# Reading an interface one substitution at a time

The target is the GLUG domain-containing protein from *Desulfamplus magnetovallimortis*.

Target sequence: MAGYFGNATVDNCYTTGNISVSLTNSNSSSVGGFIADNNGTANIINSYSRVNVTYGGTTLGTKIGSFFGSNDGNTTSNCYATGNITWTGGGDLDYVGGFVGRSLKGFSNCYTTGDVAGKQAGRVGGFVGEMAGGTITNGYWNSDASQTIDGTPRDAAGKKGVGTGTDNTTSLTNAQMAGSSGSANALVDTLNTNKGDSNPTWYSLGAGFRCK

Starting binder sequence: GPIILPITYTNLEDETATYRFSGEFVDENDDSRSVSRDVEIPPGESASVRFVVDKSDFSAPVRSVSPQVTRV

Backbone model:
């Protein structure tokens, strides 16, 4: 997977593995499984991250997600993340999302399935920590995944897709996310309906796409 | 003083691979500096890389530090 995304389209790329970072400075940080700080002009499509992210330390204002840490890039569509976010302590002002920590741009036709954990309730969401700009269209997160705030899990009624900002996301259960085409509220069906005719087909095993 | 960015990465693939550990440092004037190091990691093993950047290398305070690990 390339670490630099200029004016090209990023298509059919993926990341796997575990990343762990610990910062003891007061500076801000961005941590993402696909791209830590997406601020280029490339469109990112048909791509995924299966990276688990562990973050801790004393840095203020870190942005953490399994796909992006921070996003102020161009378009992102038809992407997914499955990594879990583990918080080992520290940082009062961190934003945590299963897909993206903090975003100034929208997403379309994306999902995330992993657990999330952070310190402050208003900064943790199943999909995004802070949605500071843009709109989420056909964005999904896993209602069966845990959302843990300062060591205490949210109950089912307390789970949310967006920590701070407008929440246009939809939660789906494990069964709906894994369900075969035609089953009730199957994620695969809405993803295929909204992916665009020239983009690859989604499959119900959650496998998604692979970077060629 | 120095700005320190420690990154640990575990290769969960089933083969030895080379990973580019990198850090991007952006100051309040939007000037950036990037550092990187390539590390070969056998399957199931971890590597740690520690980047150190001097604050005097920037014309304004650093506002953002972003670690990244990519397979090369």
């Amino acid at each position: 997977m390339a670490g630099y995304f200029g004016n090209a389209t990023v298509d059919n790329c993926y990341t796997t593995g575990n990343i762990s970072v610990s910062l003891t400075n007061s500076n801000s940080s961005s941590v993402g499984g696909f791209i830590a700080d997406n601020n280029g002009t490339a469109n990112i499509i048909n791509s995924y991250s299966r990276v688990n992210v562990t973050y801790g330390g004393t840095t203020l204002g870190t942005k953490i997600g399994s796909f992006f840490g921070s996003n102020d890039g161009n378009t992102t569509s038809n992407c997914y993340a499955t990594g879990n976010i583990t918080w080992t302590g520290g940082g009062d002002l961190d934003y945590v999302g299963g897909f993206v920590g903090r975003s100034l741009k929208g997403f379309s036709n994306c999902y995330t399935t992993g657990d999330v954990a952070g310190k402050q309730a208003g900064r943790v969401g199943g999909f995004v920590g802070e949605m500071a700009g843009g709109t989420i269209t056909n964005g999904y997160w896993n209602s069966d995944a845990s959302q843990t705030i300062d060591g205490t899990p949210r109950d089912a009624a307390g789970k949310k897709g967006v920590g701070t900002g407008t929440d246009n996301t939809t939660s789906l259960t494990n069964a709906q996310m894994a369900g075969s085409s035609g089953s009730a509220n199957a994620l695969v069906d809405t993803l295929n309906t909204n992916k665009g005719d020239s983009n690859p087909t989604w499959y119900s095993l959650g496998a998604g796409f692979r970077c060629k | 003083g120095p700005i320190i960015l420690p990154i640990t990465y575990t290769n969960l693939e089933d083969e030895t691979a080379t990973y580019r550990f990198s850090g991007e440092f952006v100051d309040e004037n939007d000037d950036s500096r990037s550092v990187s190091r390539d590390v070969e990691i056998p399957p199931g093993e971890s590597a740690s890389v520690r980047f150190v950047v001097d604050k005097s290398d920037f014309s304004a305070p650093v506002r953002s530090v972003s670690p990244q690990v990519t397979r090369v």

The structures and binding outcomes described here all come out of a model; none was measured at the bench.

## 1. p.Thr8Ser with p.Gln68Glu

The first round changes two binder residues: Thr8, in the first strand, and Gln68, in a loop near the far end of the chain. The model does not settle on one way of docking the starting design, so neither residue has a contact that can be relied on.

I only have budget for variants that improve binding. Does p.Thr8Ser plus p.Gln68Glu qualify?

Prediction: It doesn't; binding goes down. The starting design remains the running best.

The variant's placement is just as uncertain, so the contacts cannot explain the drop. The serine keeps the hydroxyl of threonine, while the glutamate brings a negative charge where there was none. That charge may be the less welcome change, but this round cannot separate the two.

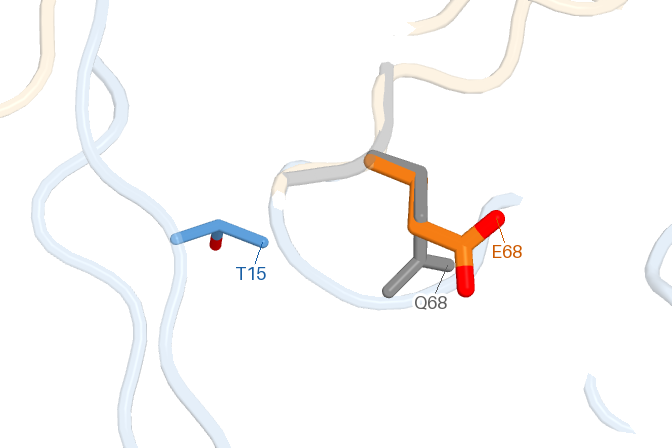
Close-up of p.Gln68Glu, with the old binder laid onto the new pose and target residue Thr15 drawn; the old side chain is gray, the new one orange and the target blue. These views use one predicted model apiece and draw its polar contacts as dashes; the description keeps to bonds found in a majority of the models.

## 2. p.Pro6Gln with p.Thr10Ser

Both substitutions fall in the binder's first strand, again on the starting design, where neither Pro6 nor Thr10 has a dependable contact.

What happens to binding of the target when the binder carries p.Pro6Gln and p.Thr10Ser?

Prediction: Binding probably improves, and by a large margin. This variant becomes the running best.

The model now docks the binder with confidence. Gln6 pairs backbone to backbone with target Ser22, and Ser10 does the same with target Asn18 while also resting against it. A likely reason is that proline has no backbone N–H and so suits strand pairing poorly, whereas glutamine has no such handicap. The two changes came together, so the gain belongs to the pair.

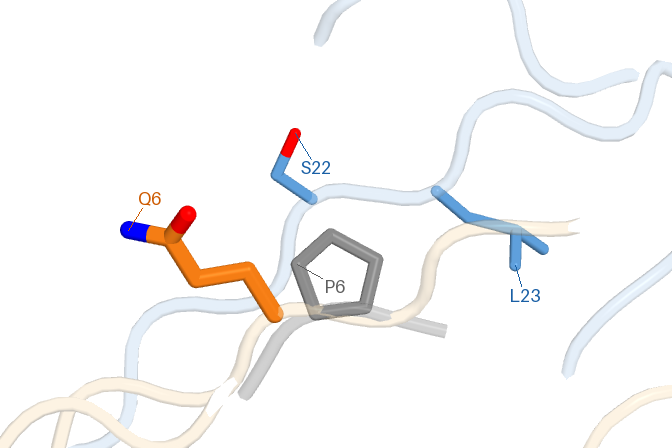
Close-up of p.Pro6Gln, with target residues Ser22 and Leu23 drawn.

## 3. p.Tyr9Asn with p.Pro67Asn

In the running best, the side chain of binder Tyr9, in the first strand, hydrogen-bonds to the backbone of target Thr16 and lies against target Gly17, Asn18 and Ile19. Binder Pro67, in a loop, sits on target Val21 and Val31. Both become asparagine.

Can I order p.Tyr9Asn plus p.Pro67Asn without worrying about losing binding?

Prediction: No, binding likely drops, and steeply. The running best stays as it was.

The confident docking is gone, so no new contacts can be read. Asparagine is smaller than tyrosine, has no ring, and is more polar than either residue it replaces. Losing nonpolar surface at two places is a plausible cause, though the round does not say which loss matters more.

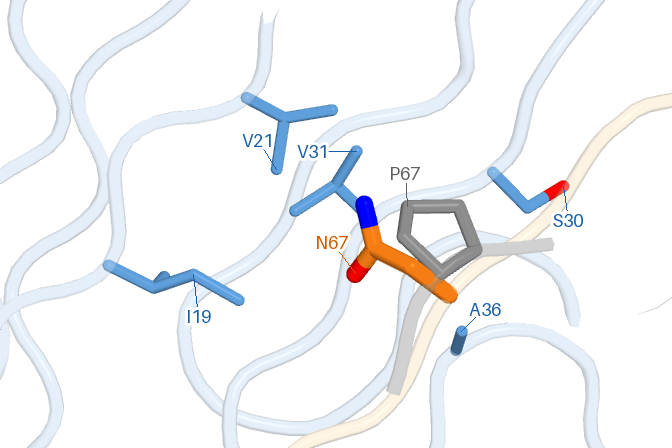
Close-up of p.Pro67Asn, with the variant laid onto the earlier design's pose and target residues Ile19, Val21, Ser30, Val31 and Ala36 drawn.

## 4. p.Leu5Tyr with p.Tyr9Phe

Binder Leu5, in the first strand, packs against target Leu23. Tyr9 has the contacts described in the previous round. Here Leu5 gains a larger, aromatic side chain with a hydroxyl, and Tyr9 keeps its ring but gives up its hydroxyl.

Kindly let me know what you would expect p.Leu5Tyr and p.Tyr9Phe to do to the strength of binding, if anything.

Prediction: Probably weaken it, and severely. The running best is unchanged.

Once more the model loses its grip on where the binder sits. Phenylalanine cannot make the side-chain hydrogen bond that Tyr9 made to target Thr16, which may be part of the cost. The bulkier residue at position 5 could equally be to blame.

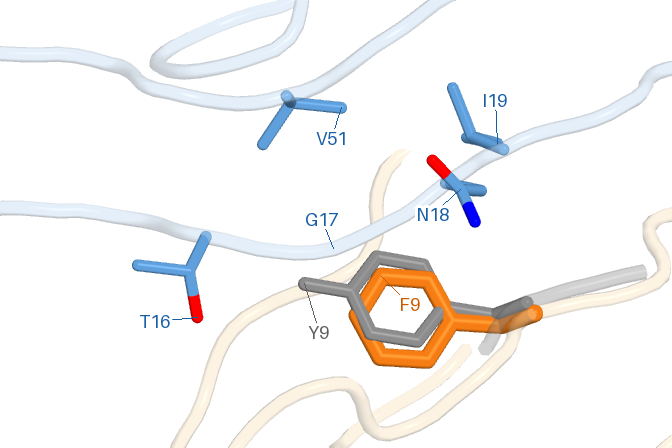
Close-up of p.Tyr9Phe, with the variant laid onto the earlier design's pose and target residues Thr16, Gly17, Asn18, Ile19 and Val51 drawn.

## 5. p.Ile7Asp with p.Tyr9Asp

Binder Ile7 also lies in the first strand and packs on target Ile19, which Tyr9 touches too. This round puts an aspartate at both positions.

How should the p.Ile7Asp plus p.Tyr9Asp variant be ranked against the running best in binding the target?

Prediction: Far below the reference. Nothing is carried forward.

No reliable docking survives. Two negative charges replace two largely nonpolar side chains next to a target isoleucine, and burying charge against a greasy surface is generally unfavorable. That probably accounts for the fall, with the share of each aspartate unknown.

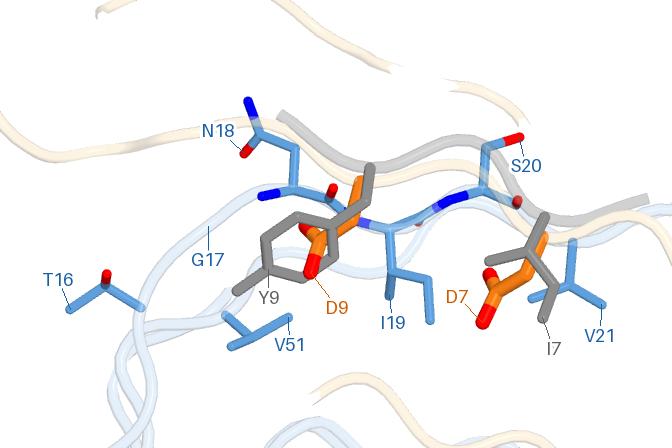
Close-up of p.Tyr9Asp and p.Ile7Asp, with the variant laid onto the earlier design's pose and target residues Thr16, Gly17, Asn18, Ile19, Ser20, Val21 and Val51 drawn.

## 6. p.Ile4Asn

This is a single change. Binder Ile4, in the first strand, pairs backbone to backbone with target Thr24, makes a further backbone hydrogen bond to that residue's side chain, and rests against it.

I only have budget for variants that improve binding. Does p.Ile4Asn qualify?

Prediction: It qualifies; binding goes up. The variant becomes the running best.

Asn4 keeps the backbone pairing with target Thr24 but gives up the packing. Elsewhere, the side chain of binder Lys55 picks up a hydrogen bond to the backbone of target Asn25, while binder Arg63 loses its backbone pairing with target Ser28. A polar side chain probably suits this polar neighborhood better than isoleucine does. As the only change, p.Ile4Asn can be credited with the gain.

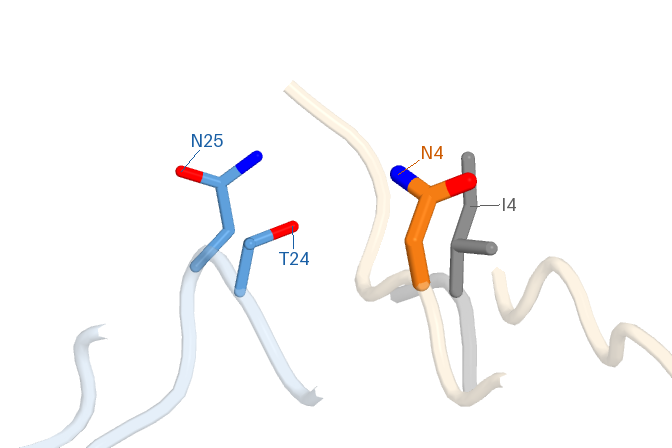
Close-up of p.Ile4Asn, with target residues Thr24 and Asn25 drawn.

## 7. p.Ile7Val with p.Val69Ala

Binder Ile7 still packs on target Ile19, and binder Val69, in the loop near the end of the chain, just brushes the same residue. Both substitutions trim a nonpolar side chain without adding polarity.

What happens to binding of the target when the binder carries p.Ile7Val and p.Val69Ala?

Prediction: Binding probably deteriorates, by a large margin. The running best holds its place.

The docking becomes unreliable, leaving no contacts to compare. Less nonpolar surface facing target Ile19 is a reasonable suspect, yet the fall looks steep for such small trims, and the contacts do not explain its size.

## 8. p.Tyr9Ala with p.Gln68Tyr

In the running best, binder Tyr9 keeps its side-chain hydrogen bond to the backbone of target Thr16 and lies on target Gly17 and Ile19. The side chain of binder Gln68 hydrogen-bonds to the backbone of target Phe34 and Ala36. The first residue shrinks to alanine; the second becomes a large aromatic.

Can I order p.Tyr9Ala plus p.Gln68Tyr without worrying about losing binding?

Prediction: No, binding likely drops, and heavily. The variant is set aside.

There is no trustworthy docking to inspect. Alanine has neither the ring nor the hydroxyl through which Tyr9 made its contacts, which probably hurts. The change at position 68 may add to the damage.

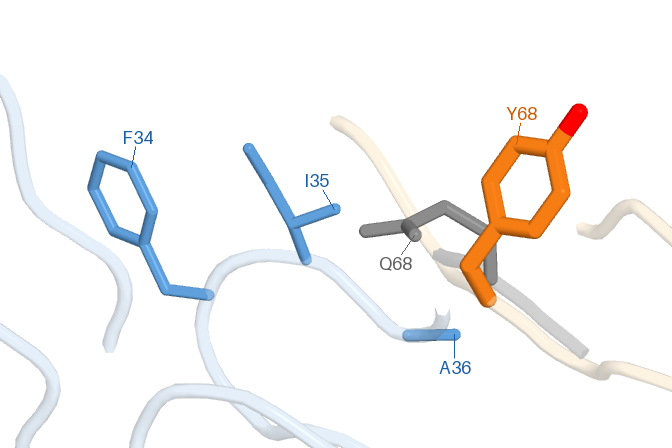
Close-up of p.Gln68Tyr, with the variant laid onto the earlier design's pose and target residues Phe34, Ile35 and Ala36 drawn.

## 9. p.Leu12Pro with p.Ser66Gly

Binder Leu12, in the loop after the first strand, packs on target Gly17. Binder Ser66, in the fifth strand, only grazes target Ser30, Ala36 and Asp37.

Kindly let me know what you would expect p.Leu12Pro and p.Ser66Gly to do to the strength of binding, if anything.

Prediction: Probably weaken it, by a wide margin. The running best stands.

The model can no longer place the binder. Proline is rigid and glycine unusually flexible, so both changes alter how the backbone behaves; that may matter more here than the modest contacts lost. The round does not tell the two apart.

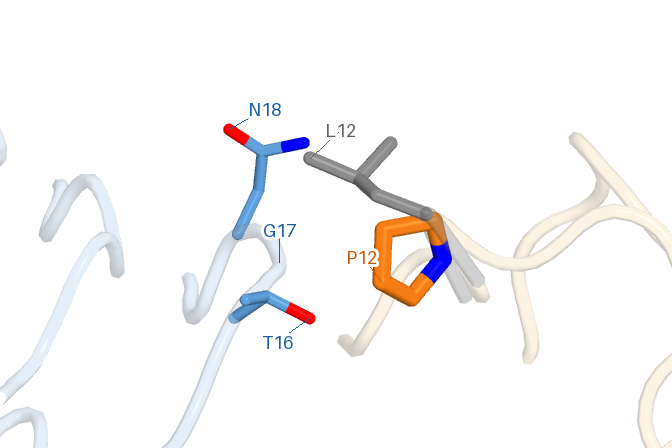
Close-up of p.Leu12Pro, with target residues Thr16, Gly17 and Asn18 drawn.

## 10. p.Phe25Tyr with p.Ser66Ile

Binder Phe25, in the second strand, has no lasting contact with the target. Ser66 makes the same glancing contacts as before, and this time becomes a large nonpolar residue.

How should the p.Phe25Tyr plus p.Ser66Ile variant be ranked against the running best in binding the target?

Prediction: Above the reference. It becomes the running best.

Ile66 now packs on target Asp37, while Tyr25 still has no steady contact. Binder Val65 loses a backbone pairing with target Ser30. The larger side chain at position 66 may help by covering more of the target, but an acidic partner is not an obvious match for isoleucine, so the contacts explain the gain only in part.

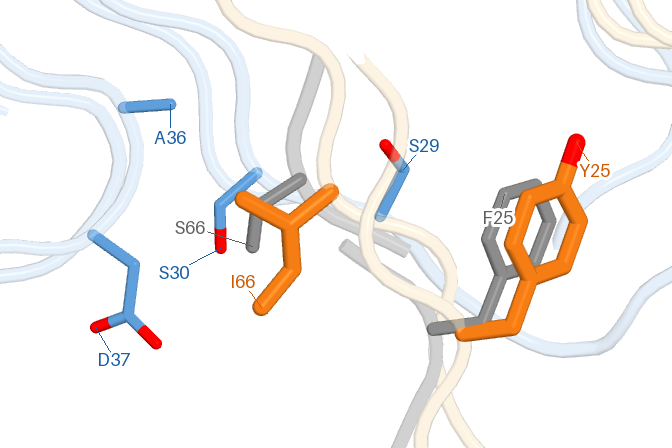
Close-up of p.Ser66Ile and p.Phe25Tyr, with target residues Ser29, Ser30, Ala36 and Asp37 drawn.

## 11. p.Thr8Ser

This substitution returns from the first round, now alone and on a binder whose docking is confident. Thr8 pairs backbone to backbone with target Ser20.

I only have budget for variants that improve binding. Does p.Thr8Ser qualify?

Prediction: It doesn't; binding is flat. The running best is kept.

Ser8 makes the same backbone pairing, although binder Gln68 loses its hydrogen bond to the backbone of target Phe34. The likely reason for the tie is that position 8 works through its backbone, which this mild swap leaves in place.

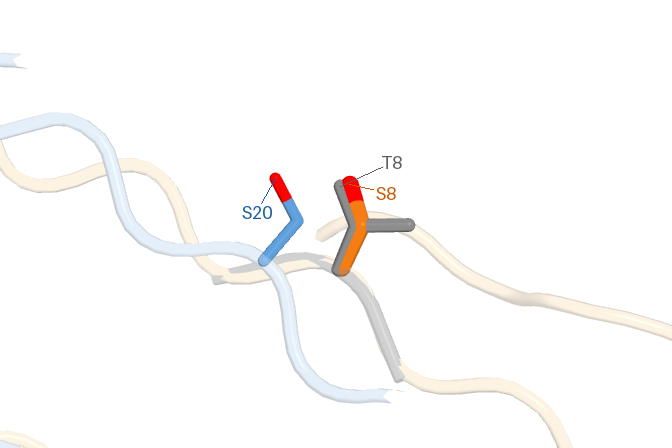
Close-up of p.Thr8Ser, with target residue Ser20 drawn.

## 12. p.Gln6Asp with p.Gln68Ser

Binder Gln6 pairs backbone to backbone with target Ser22. The side chain of binder Gln68 reaches the backbone of target Phe34 and Ala36. One glutamine becomes a shorter, charged residue and the other a small polar one.

What happens to binding of the target when the binder carries p.Gln6Asp and p.Gln68Ser?

Prediction: Binding probably deteriorates. The running best does not change.

Asp6 retains the pairing with target Ser22, but Ser68 has no steady contact. Serine is shorter than glutamine and may simply fail to reach. The new charge at position 6 could also contribute.

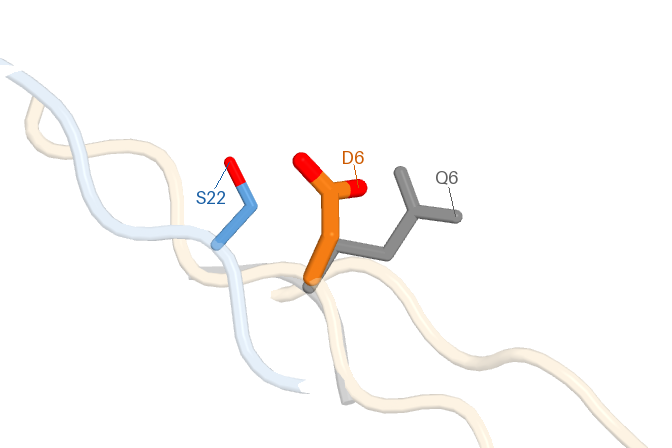
Close-up of p.Gln6Asp, with target residue Ser22 drawn.

## 13. p.Ala17Gly with p.Ser64Val

Binder Ala17, in the second strand, has no steady contact with the target. Binder Ser64, in the fifth strand, lightly touches target Ser28 and Ser29.

Can I order p.Ala17Gly plus p.Ser64Val without worrying about losing binding?

Prediction: Yes, binding should improve. This variant is the new running best.

Val64 packs on target Leu23 and pairs through its backbone with target Ser28 and Ser30. Some contacts go: Tyr9 with target Ile19, Pro67 with target Val31, and Gln68 with the backbone of target Phe34. A nonpolar side chain meeting a target leucine is the likeliest source of the gain, though p.Ala17Gly came along with it.

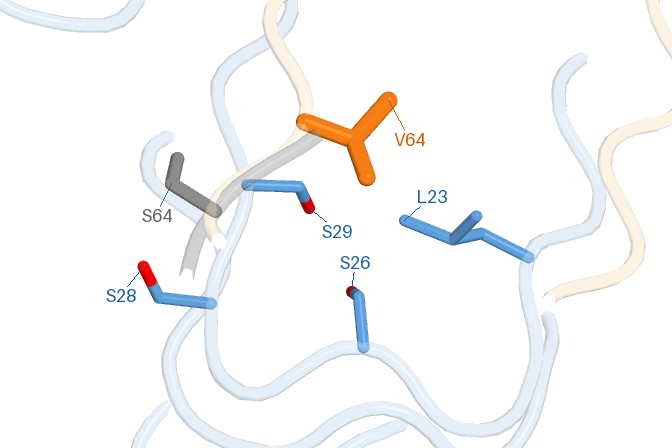
Close-up of p.Ser64Val, with target residues Leu23, Ser26, Ser28 and Ser29 drawn.

## 14. p.Leu12Tyr with p.Val62Gln

Binder Leu12 packs on target Gly17. Binder Val62, in the fifth strand, pairs through its backbone with target Asn27 and Ser28, and makes another backbone hydrogen bond to the side chain of Asn27.

Kindly let me know what you would expect p.Leu12Tyr and p.Val62Gln to do to the strength of binding, if anything.

Prediction: Probably weaken it, and greatly. The variant is dropped.

Tyr12 leaves target Gly17 and instead hydrogen-bonds to and packs on target Asn18. Gln62 keeps only a light touch on target Ser26 and Asn27, and Ile66 gains contact with target Ala36. The lost backbone pairing at position 62 probably outweighs what is gained, but the two changes remain tied together.

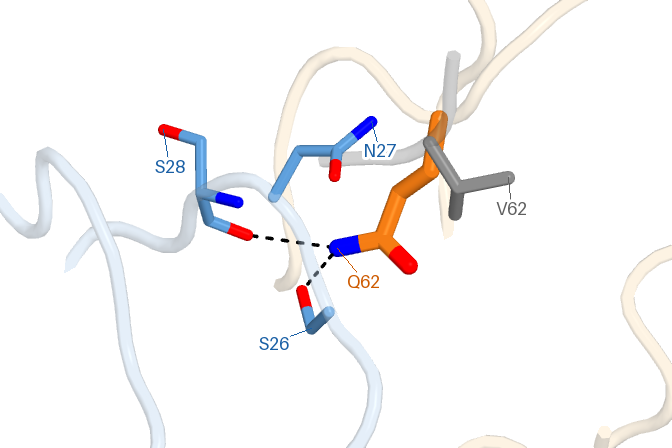
Close-up of p.Val62Gln, with target residues Ser26, Asn27 and Ser28 drawn.

## 15. p.Pro61Val with p.Ile66Val

Binder Pro61, in the loop before the fifth strand, packs on target Asn27. Binder Ile66 now packs on target Val21 and Val31 and pairs through its backbone with target Ser30.

How should the p.Pro61Val plus p.Ile66Val variant be ranked against the running best in binding the target?

Prediction: Far below the reference. The running best remains.

The docking is no longer dependable. Valine is smaller than isoleucine and may fill the space beside the two target valines less well. Replacing Pro61 is an equally open explanation.

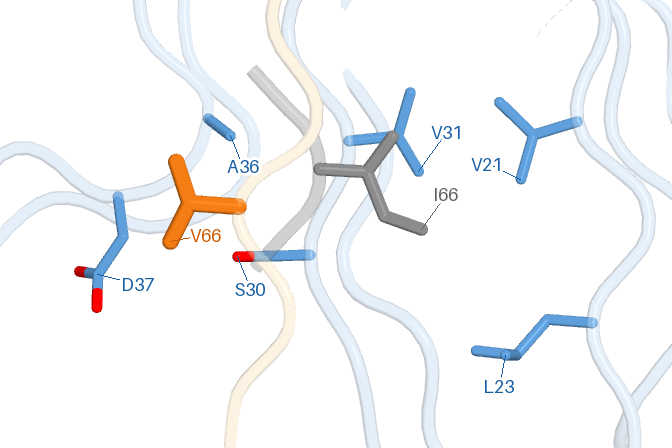
Close-up of p.Ile66Val, with the variant laid onto the earlier design's pose and target residues Val21, Leu23, Ser30, Val31, Ala36 and Asp37 drawn.

## 16. p.Lys55Gln with p.Val62Ser

The side chain of binder Lys55, in a loop, hydrogen-bonds to the backbone of target Asn25 and to the side chain of target Asn27. Val62 has the backbone pairings already described. Lysine gives way to a neutral residue, valine to a small polar one.

I only have budget for variants that improve binding. Does p.Lys55Gln plus p.Val62Ser qualify?

Prediction: It doesn't; binding goes down, and far. The running best is retained.

Confidence in the docking disappears. Glutamine is shorter than lysine and uncharged, so it may not replace the contacts with target Asn25 and Asn27. Position 62 changed as well, so the cause stays shared.

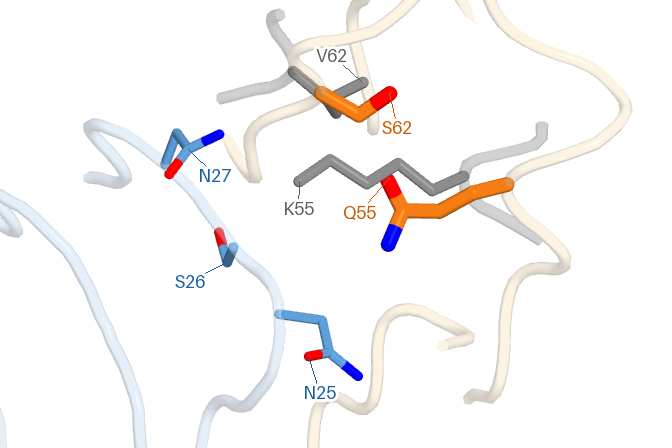
Close-up of p.Val62Ser and p.Lys55Gln, with target residues Asn25, Ser26 and Asn27 drawn.

## 17. p.Gly1His with p.Leu12Thr

Binder Gly1, at the start of the chain, skims target Asn25. Leu12 packs on target Gly17 and is now replaced by a smaller residue with a hydroxyl.

What happens to binding of the target when the binder carries p.Gly1His and p.Leu12Thr?

Prediction: Binding probably stays level. The running best is not replaced.

His1 touches target Asn25 as lightly as glycine did. Thr12 still packs on target Gly17 and adds a side-chain hydrogen bond to its backbone, which may make up for the smaller nonpolar surface. Val64, Pro67 and Gln68 also gain contacts, with target Ser28, Val31 and the backbone of Phe34, yet no net benefit is predicted.

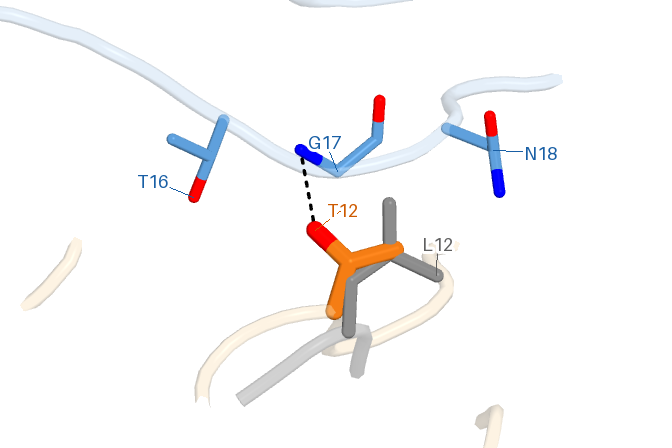
Close-up of p.Leu12Thr, with target residues Thr16, Gly17 and Asn18 drawn.

## 18. p.Pro2Ser with p.Glu13His

Binder Pro2, at the beginning of the first strand, makes a backbone hydrogen bond to the side chain of target Asn25. Binder Glu13, in the loop after that strand, hydrogen-bonds to target Thr16.

Can I order p.Pro2Ser plus p.Glu13His without worrying about losing binding?

Prediction: No, binding likely drops, and by a lot. The running best is left in place.

Ser2 and His13 both keep the hydrogen bonds of the residues they replace, and His13 also packs on target Tyr14. Tyr9 and Pro67 even gain packing. The one recorded loss is the hydrogen bond from Lys55 to the backbone of target Asn25, which seems too little to explain so large a fall.

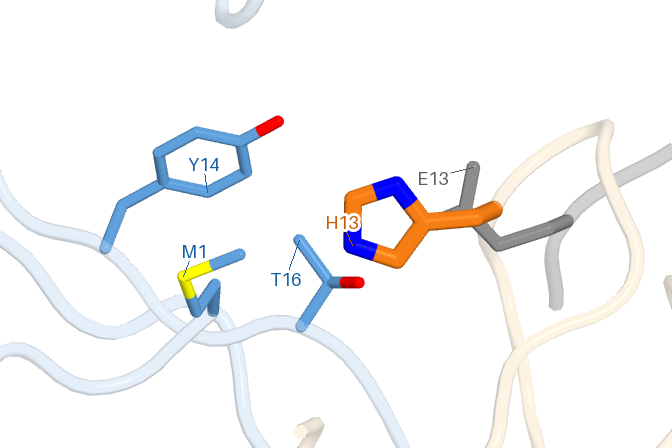
Close-up of p.Glu13His, with target residues Met1, Tyr14 and Thr16 drawn.

## The best design

The overall best is the variant from round 13, predicted to bind far better than the starting design. It carries p.Ile4Asn, p.Pro6Gln, p.Thr10Ser, p.Ala17Gly, p.Phe25Tyr, p.Ser64Val and p.Ser66Ile.

Final binder sequence: GPINLQITYSNLEDETGTYRFSGEYVDENDDSRSVSRDVEIPPGESASVRFVVDKSDFSAPVRVVIPQVTRV

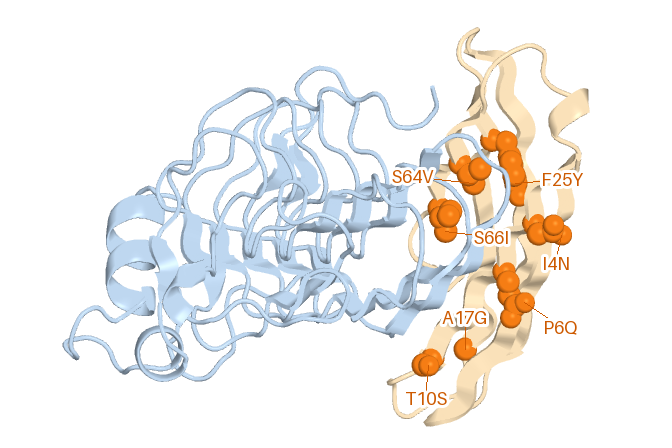
The whole final complex, with the target in pale blue, the binder in pale orange and the side chains that differ from the start as orange spheres.

## What this target wants from a binder

The predictions favor a binder that lines up two strands with the target. In the first, positions 4, 6, 8 and 10 pair through their backbones with target Thr24, Ser22, Ser20 and Asn18. Polar side chains do well here: asparagine at 4 is the best-supported choice, having been tested alone, and threonine and serine are interchangeable at 8. Proline at 6 is best avoided, although its replacement was tested only alongside p.Thr10Ser.

Between them, positions 5 and 7 favor leucine and isoleucine, facing target Leu23 and Ile19. Position 9 favors tyrosine: asparagine, phenylalanine, aspartate and alanine all came with large predicted losses, though always beside a second change.

In the fifth strand, the predictions favor valine at 62 and 64 and isoleucine at 66, which combine backbone pairing with nonpolar cover. Glutamine or serine at 62, and glycine or valine at 66, appeared only in losing pairs. Arg63 forms a salt bridge with target Asp37 in the final model, a reason to keep its positive charge, though it was never varied.

Around these strands, lysine at 55 and glutamine at 68 look worth keeping for their side-chain hydrogen bonds. Position 12 appears to accept leucine or threonine, while proline and tyrosine there came with losses. Pro2, Glu13, Pro61 and Pro67 are safer left alone, since each was changed only in a losing pair. Above all, the predictions warn against placing charge or lost bulk where the binder meets the target's nonpolar residues.